The target is ribosomal protein S18-alanine N-acetyltransferase from Limosilactobacillus: MPYVGTETMRFAPRTVLIGHSMIIIRQATAGLIPSMVAIEKAIYGFVPWDNNAFEVELRHKRRLYLVAQDKENGQVLGFAGLSINDYEADSHVTNIGVLPSFQRQGLGSKLFDILMMVSRKCGMKTMSLEVRRSNIEAQSLYERLGFMKTRLRRHYYVDNGEDAYEMSLVLRGEQENHDGRQINSGI

The starting binder is a nanobody, numbered sequentially rather than by an antibody scheme: EVQLVESGGGLVQAGGFLRLSCELRGSTFDKAYMAWFRQAPGKEREFVAGMSTTAYYAEFVKGRFTISRDNAKSTVYLQMSSLKPEDTAIYFCARAESPLYPQRESYYDYWGRGTQVTVSS

The target's site includes a loop bearing P48 and W49, a helix running through A53 to R59, strands carrying R63, H92, T94 and E130, and a second loop around Y156 and V158. The binder engages it mainly through CDR3, with help from CDR2 and the framework. All structures and outcomes here are computed, not measured.

The first variant is Y57→F/R104→K/S106→Y/Y107→L. In CDR2, Y57 grazes target V158. In CDR3, R104 hydrogen-bonds to target H92 and Y156 and forms a salt bridge with E130, S106 has no steady partner, and Y107 rests on target R63. The variant is predicted to bind more strongly than the start and becomes the current lead. K104 keeps the salt bridge and hydrogen-bonds to the backbone of target T94, while F57 and L107 make only glancing contact. Y106 packs on target R63, H92 and T94, and this added surface may explain the gain.

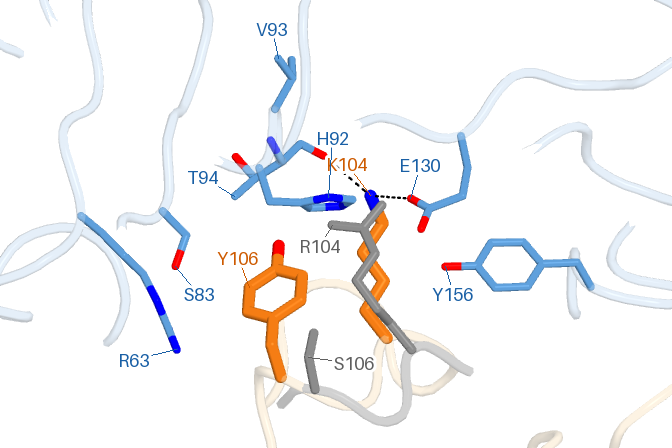
R104→K and S106→Y near target R63, H92, T94 and E130, with old side chains gray, new ones orange and target residues blue. Only one of the repeated predictions is pictured each time, with dashes for its possible hydrogen bonds; the text goes by what most predictions agree on, which may be fewer bonds.

Next is S98→G/L100→I, both in CDR3. S98 hydrogen-bonds to target D50 and the A53 backbone, and L100 packs against target W49, A53, F54 and E57. In the prediction, this binder badly underperforms the current lead, and no reliable complex emerges. The missing hydroxyl or the newly branched shape could be responsible.

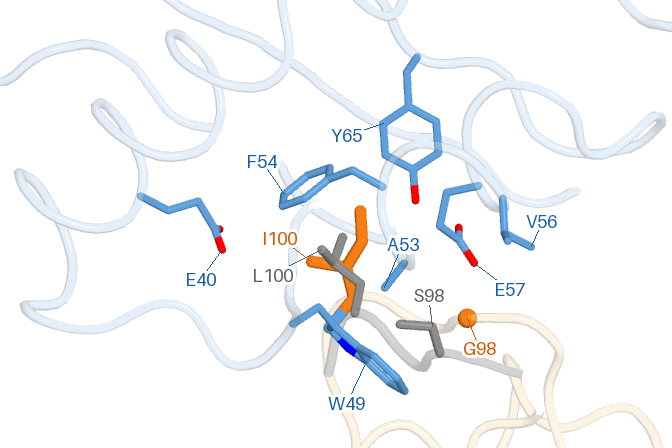
S98→G and L100→I beside target W49, A53, F54 and E57.

L100→G/K104→R removes that leucine side chain and restores arginine where lysine pairs with target E130. As a variant of the current lead, it is expected to bind far more weakly, and its placement is uncertain. Arginine suited the starting complex, so the cause may depend on neighboring residues.

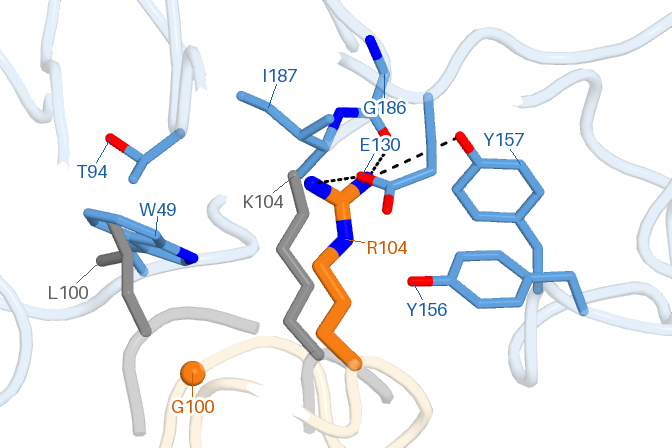
L100→G and K104→R with target W49, T94, E130 and Y156.

Consider Y56→H/L100→G/Q103→E. CDR2's Y56 packs on target P48 and hydrogen-bonds to its backbone, L100 lies against target W49 and the helix, and CDR3's Q103 rests on target Y156. Predicted affinity rises, making this the current lead. The binder shifts position: H56 now meets target V158, and G100 only brushes the surface. E103 spreads across target Y156, Y157 and V158 and hydrogen-bonds to the V158 backbone. A better grip on that loop plausibly helps, and glycine at 100 is evidently acceptable in this company.

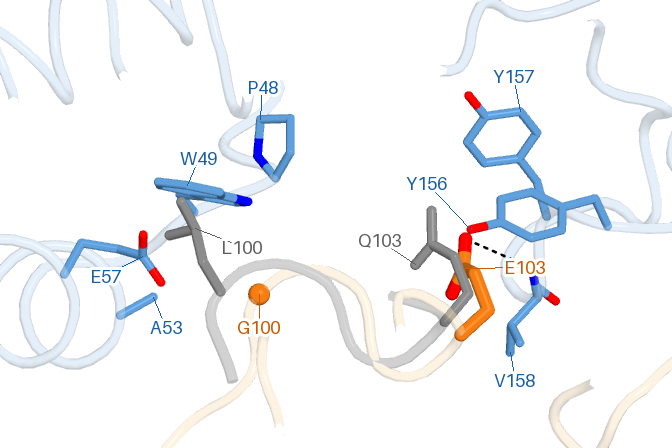
L100→G and Q103→E with target W49, A53, Y156, Y157 and V158.

E97→Q/E103→P changes two CDR3 glutamates. E97 packs on target V56 and forms a salt bridge with R59, while E103 holds the target's V158 loop. The pair sharply hurts modelled binding, leaving no trustworthy pose. Glutamine lacks the charge for a salt bridge, and proline constrains the backbone and offers no side-chain hydrogen bond, so either could contribute.

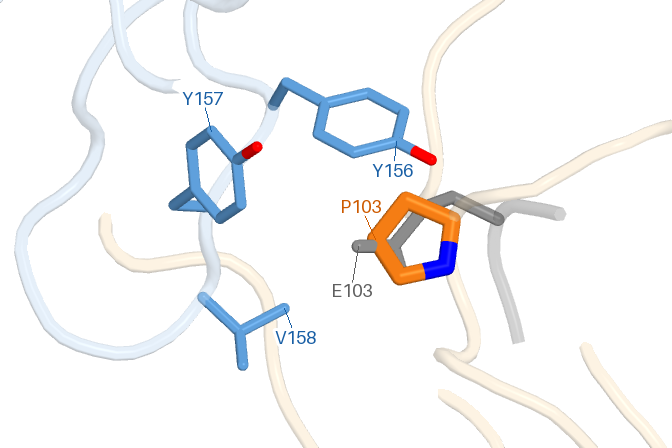
E103→P beside target Y156, Y157 and V158.

E97→W/Y101→F replaces the partner of target R59 and takes the hydroxyl from a CDR3 tyrosine nestled against target P48, W49 and Y157. This variant is predicted to be a much weaker binder than the current lead and cannot be placed reliably. Phenylalanine keeps the ring, so trading an acid for bulky tryptophan seems the likelier cause, though the hydroxyl may matter too.

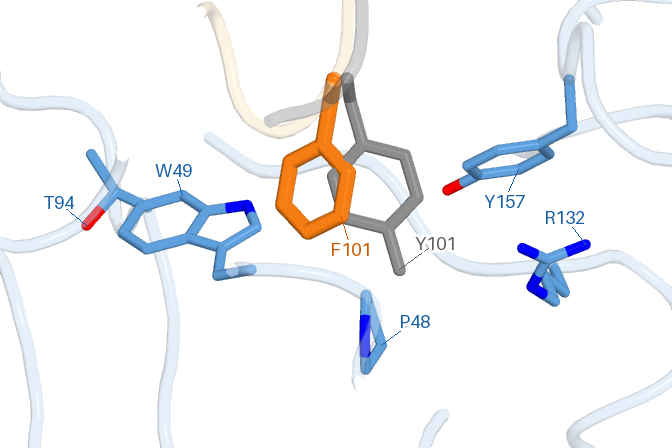
Y101→F, laid onto the current lead's pose, among target P48, W49 and Y157.

In E97→W/G100→N/E103→I/Y106→Q, both glutamates change again, along with the lightly touching G100 and with Y106, which covers target H92 and T94. The computed result falls far short of the current lead, with no dependable binding geometry. Several anchors disappear together, so none can be singled out.

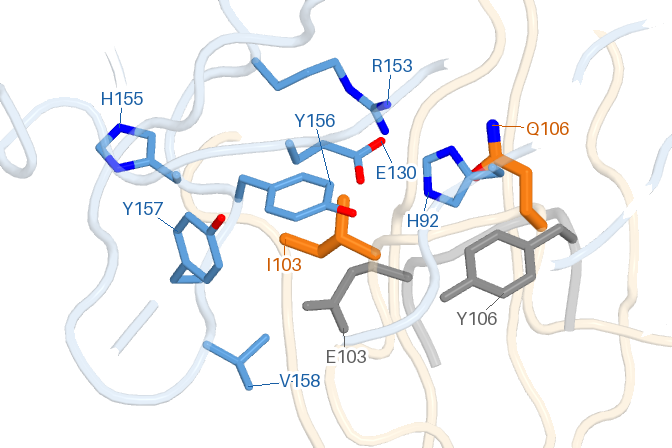
E103→I and Y106→Q near target H92, Y156, Y157 and V158.

F57→Y/E103→Q/Y106→S restores three starting residues. F57 skims target V158, E103 bonds to its backbone, and Y106 packs on target H92 and T94. The variant is expected to bind more weakly than the current lead. Y57 still only skims, Q103 retains just target Y156, and S106 keeps H92 and a backbone hydrogen bond to target R63 but loses T94. Thinner contact at 103 and 106 probably accounts for the decline.

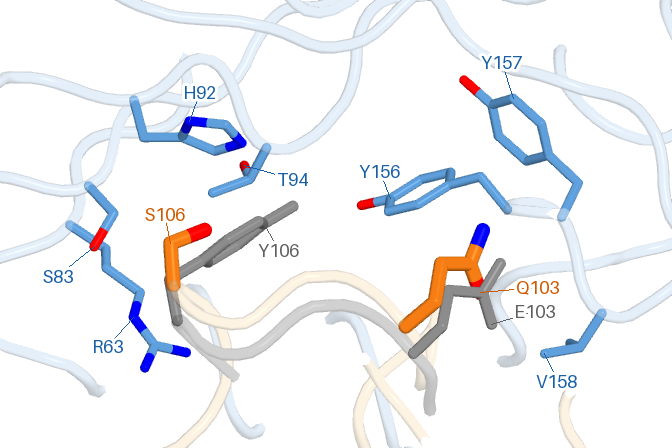
E103→Q and Y106→S with target R63, H92, T94, Y156 and V158.

Now consider Y106→S alone, which takes the ring off target H92 and T94. Predicted affinity is lower than the current lead's. Serine gains a hydrogen bond to target H92 but no longer reaches T94, and binder K104 loses its packing on target Y156. A small polar group apparently cannot replace the ring's broad surface.

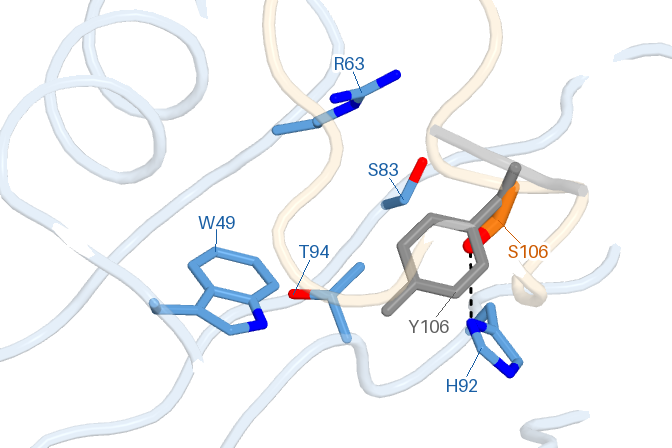
Y106→S beside target R63, H92 and T94.

S98→Q/Y101→L lengthens the residue touching target N52 and removes the ring lying against target P48, W49 and Y157. Modelled binding suffers heavily, and no convincing complex forms. Leucine may fit these ring-shaped neighbors poorly, although glutamine could share the blame.

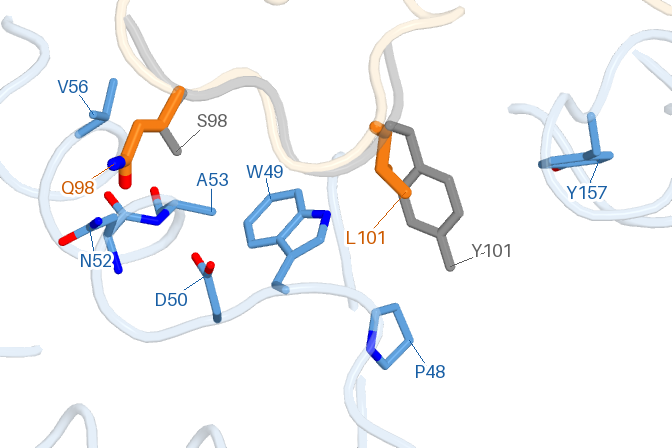
S98→Q and Y101→L, laid onto the current lead's pose, near target P48, W49, N52 and Y157.

E59→Q/P99→S alters a CDR2 residue resting on target H155 and a CDR3 proline with no steady contact. The variant is predicted to be a stronger binder and becomes the current lead. Q59 hydrogen-bonds to the backbone of target V158 and packs on N160 and G161, while S99 still has no partner. An amide can donate a hydrogen bond where a carboxylate cannot, but a more flexible CDR3 might also help.

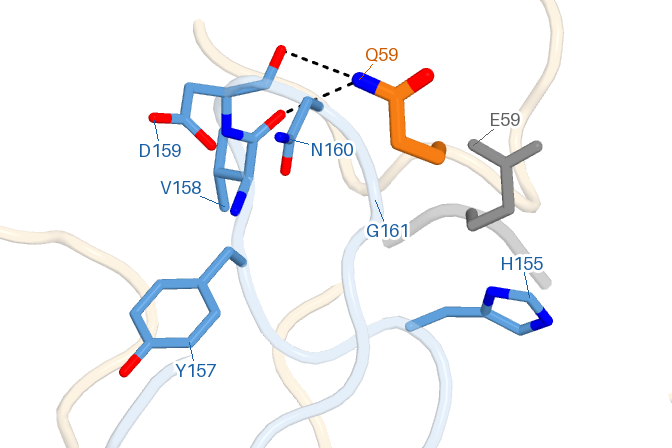
E59→Q near target H155, V158, N160 and G161.

S98→H changes a serine that now packs on target A53 and V56. This binder outperforms the current lead in the prediction and replaces it. H98 keeps both contacts and reaches target E57, packing against it and forming a hydrogen bond. The imidazole seems well matched to a helix face offering both nonpolar surface and an acid.

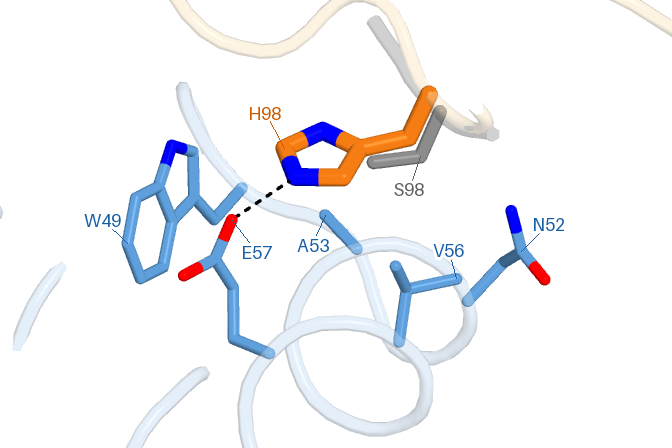
S98→H against target A53, V56 and E57.

D109→G removes a CDR3 aspartate that hydrogen-bonds to target H60 and forms a salt bridge with R63. The variant is expected to bind far more weakly than the current lead, and its pose becomes unreliable. This lone substitution suggests that the acid is an anchor, though glycine may also loosen the loop.

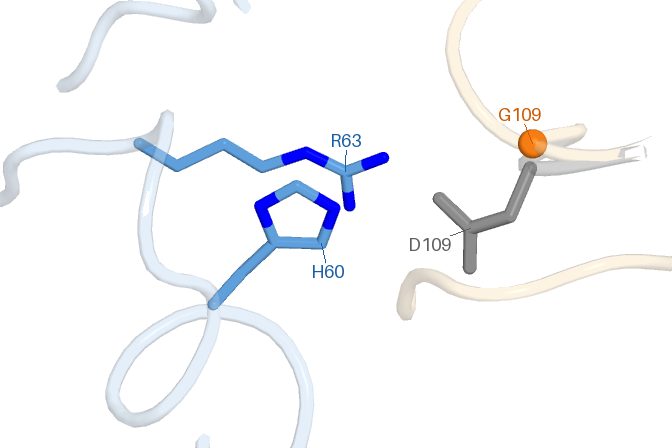
D109→G, laid onto the current lead's pose, beside target H60 and R63.

Consider E103→W, where glutamate lies along target Y156, Y157 and V158. Predicted affinity drops steeply. Tryptophan touches the same residues but loses the hydrogen bond to the V158 backbone. Binder H56 and P102 also lose target V158, and binder Y101 loses target Y157, suggesting that the large ring displaces its neighbors.

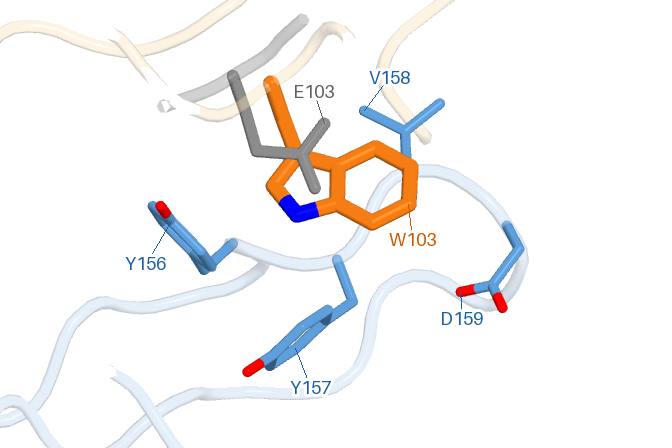
E103→W against target Y156, Y157 and V158.

Y101→I/E103→L/K104→R changes the ring against target P48 and W49, the glutamate on the target's V158 loop, and the lysine paired with target E130. The combination greatly hurts computed binding and yields no credible pose. Losing both aromatic packing and a hydrogen bond is a plausible cause, while arginine's share is unknown.

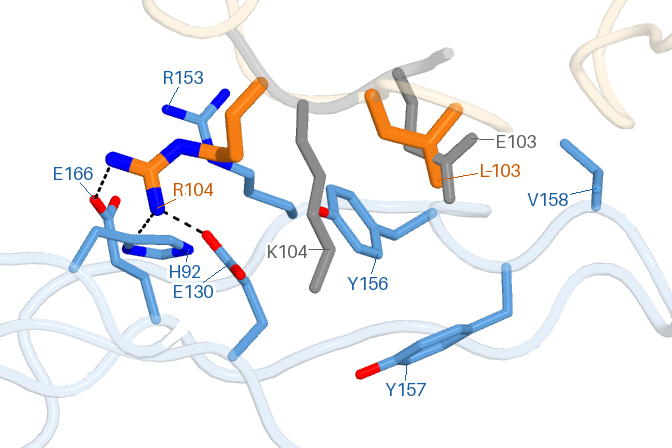
E103→L and K104→R with target E130, Y156, Y157 and V158.

The best design overall is therefore the lead reached with S98→H. It carries Y56→H/Y57→F/E59→Q/S98→H/P99→S/L100→G/Q103→E/R104→K/S106→Y/Y107→L and is predicted to bind far better than the start, with a confidently modelled interface.

Its sequence is: EVQLVESGGGLVQAGGFLRLSCELRGSTFDKAYMAWFRQAPGKEREFVAGMSTTAHFAQFVKGRFTISRDNAKSTVYLQMSSLKPEDTAIYFCARAEHSGYPEKEYLYDYWGRGTQVTVSS

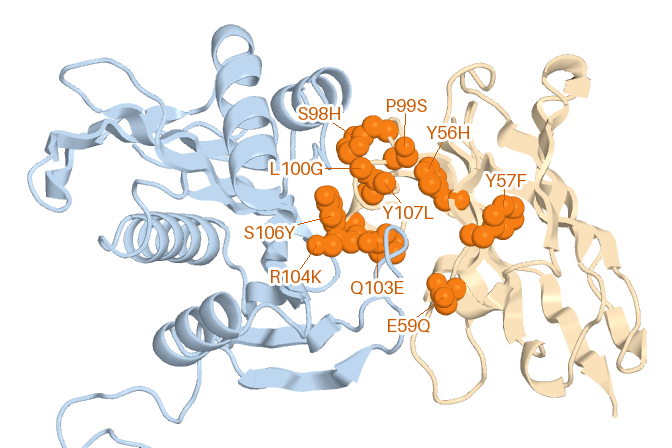
The whole final complex, with the target pale blue, the binder pale orange and side chains that differ from the start as orange spheres.

Against this target, the predictions favor a CDR3 that combines polar anchors with well-placed rings. Single substitutions give the clearest support: histidine at binder position 98 for target E57, glutamate at 103 for the V158 loop, tyrosine at 106 over H92 and T94, and aspartate at 109 for H60 and R63. Combined substitutions suggest, less firmly, keeping an acid at 97 for target R59, tyrosine at 101 against P48, W49 and Y157, and lysine at 104 for E130. Outside CDR3, binder E44 pairs with target R151, binder F47 and H56 pack on target V158, and binder Q59 rests on target H155 in the final model. The predictions argue against tryptophan at 103, shrinking 106 to serine, and stripping the side chain from 109.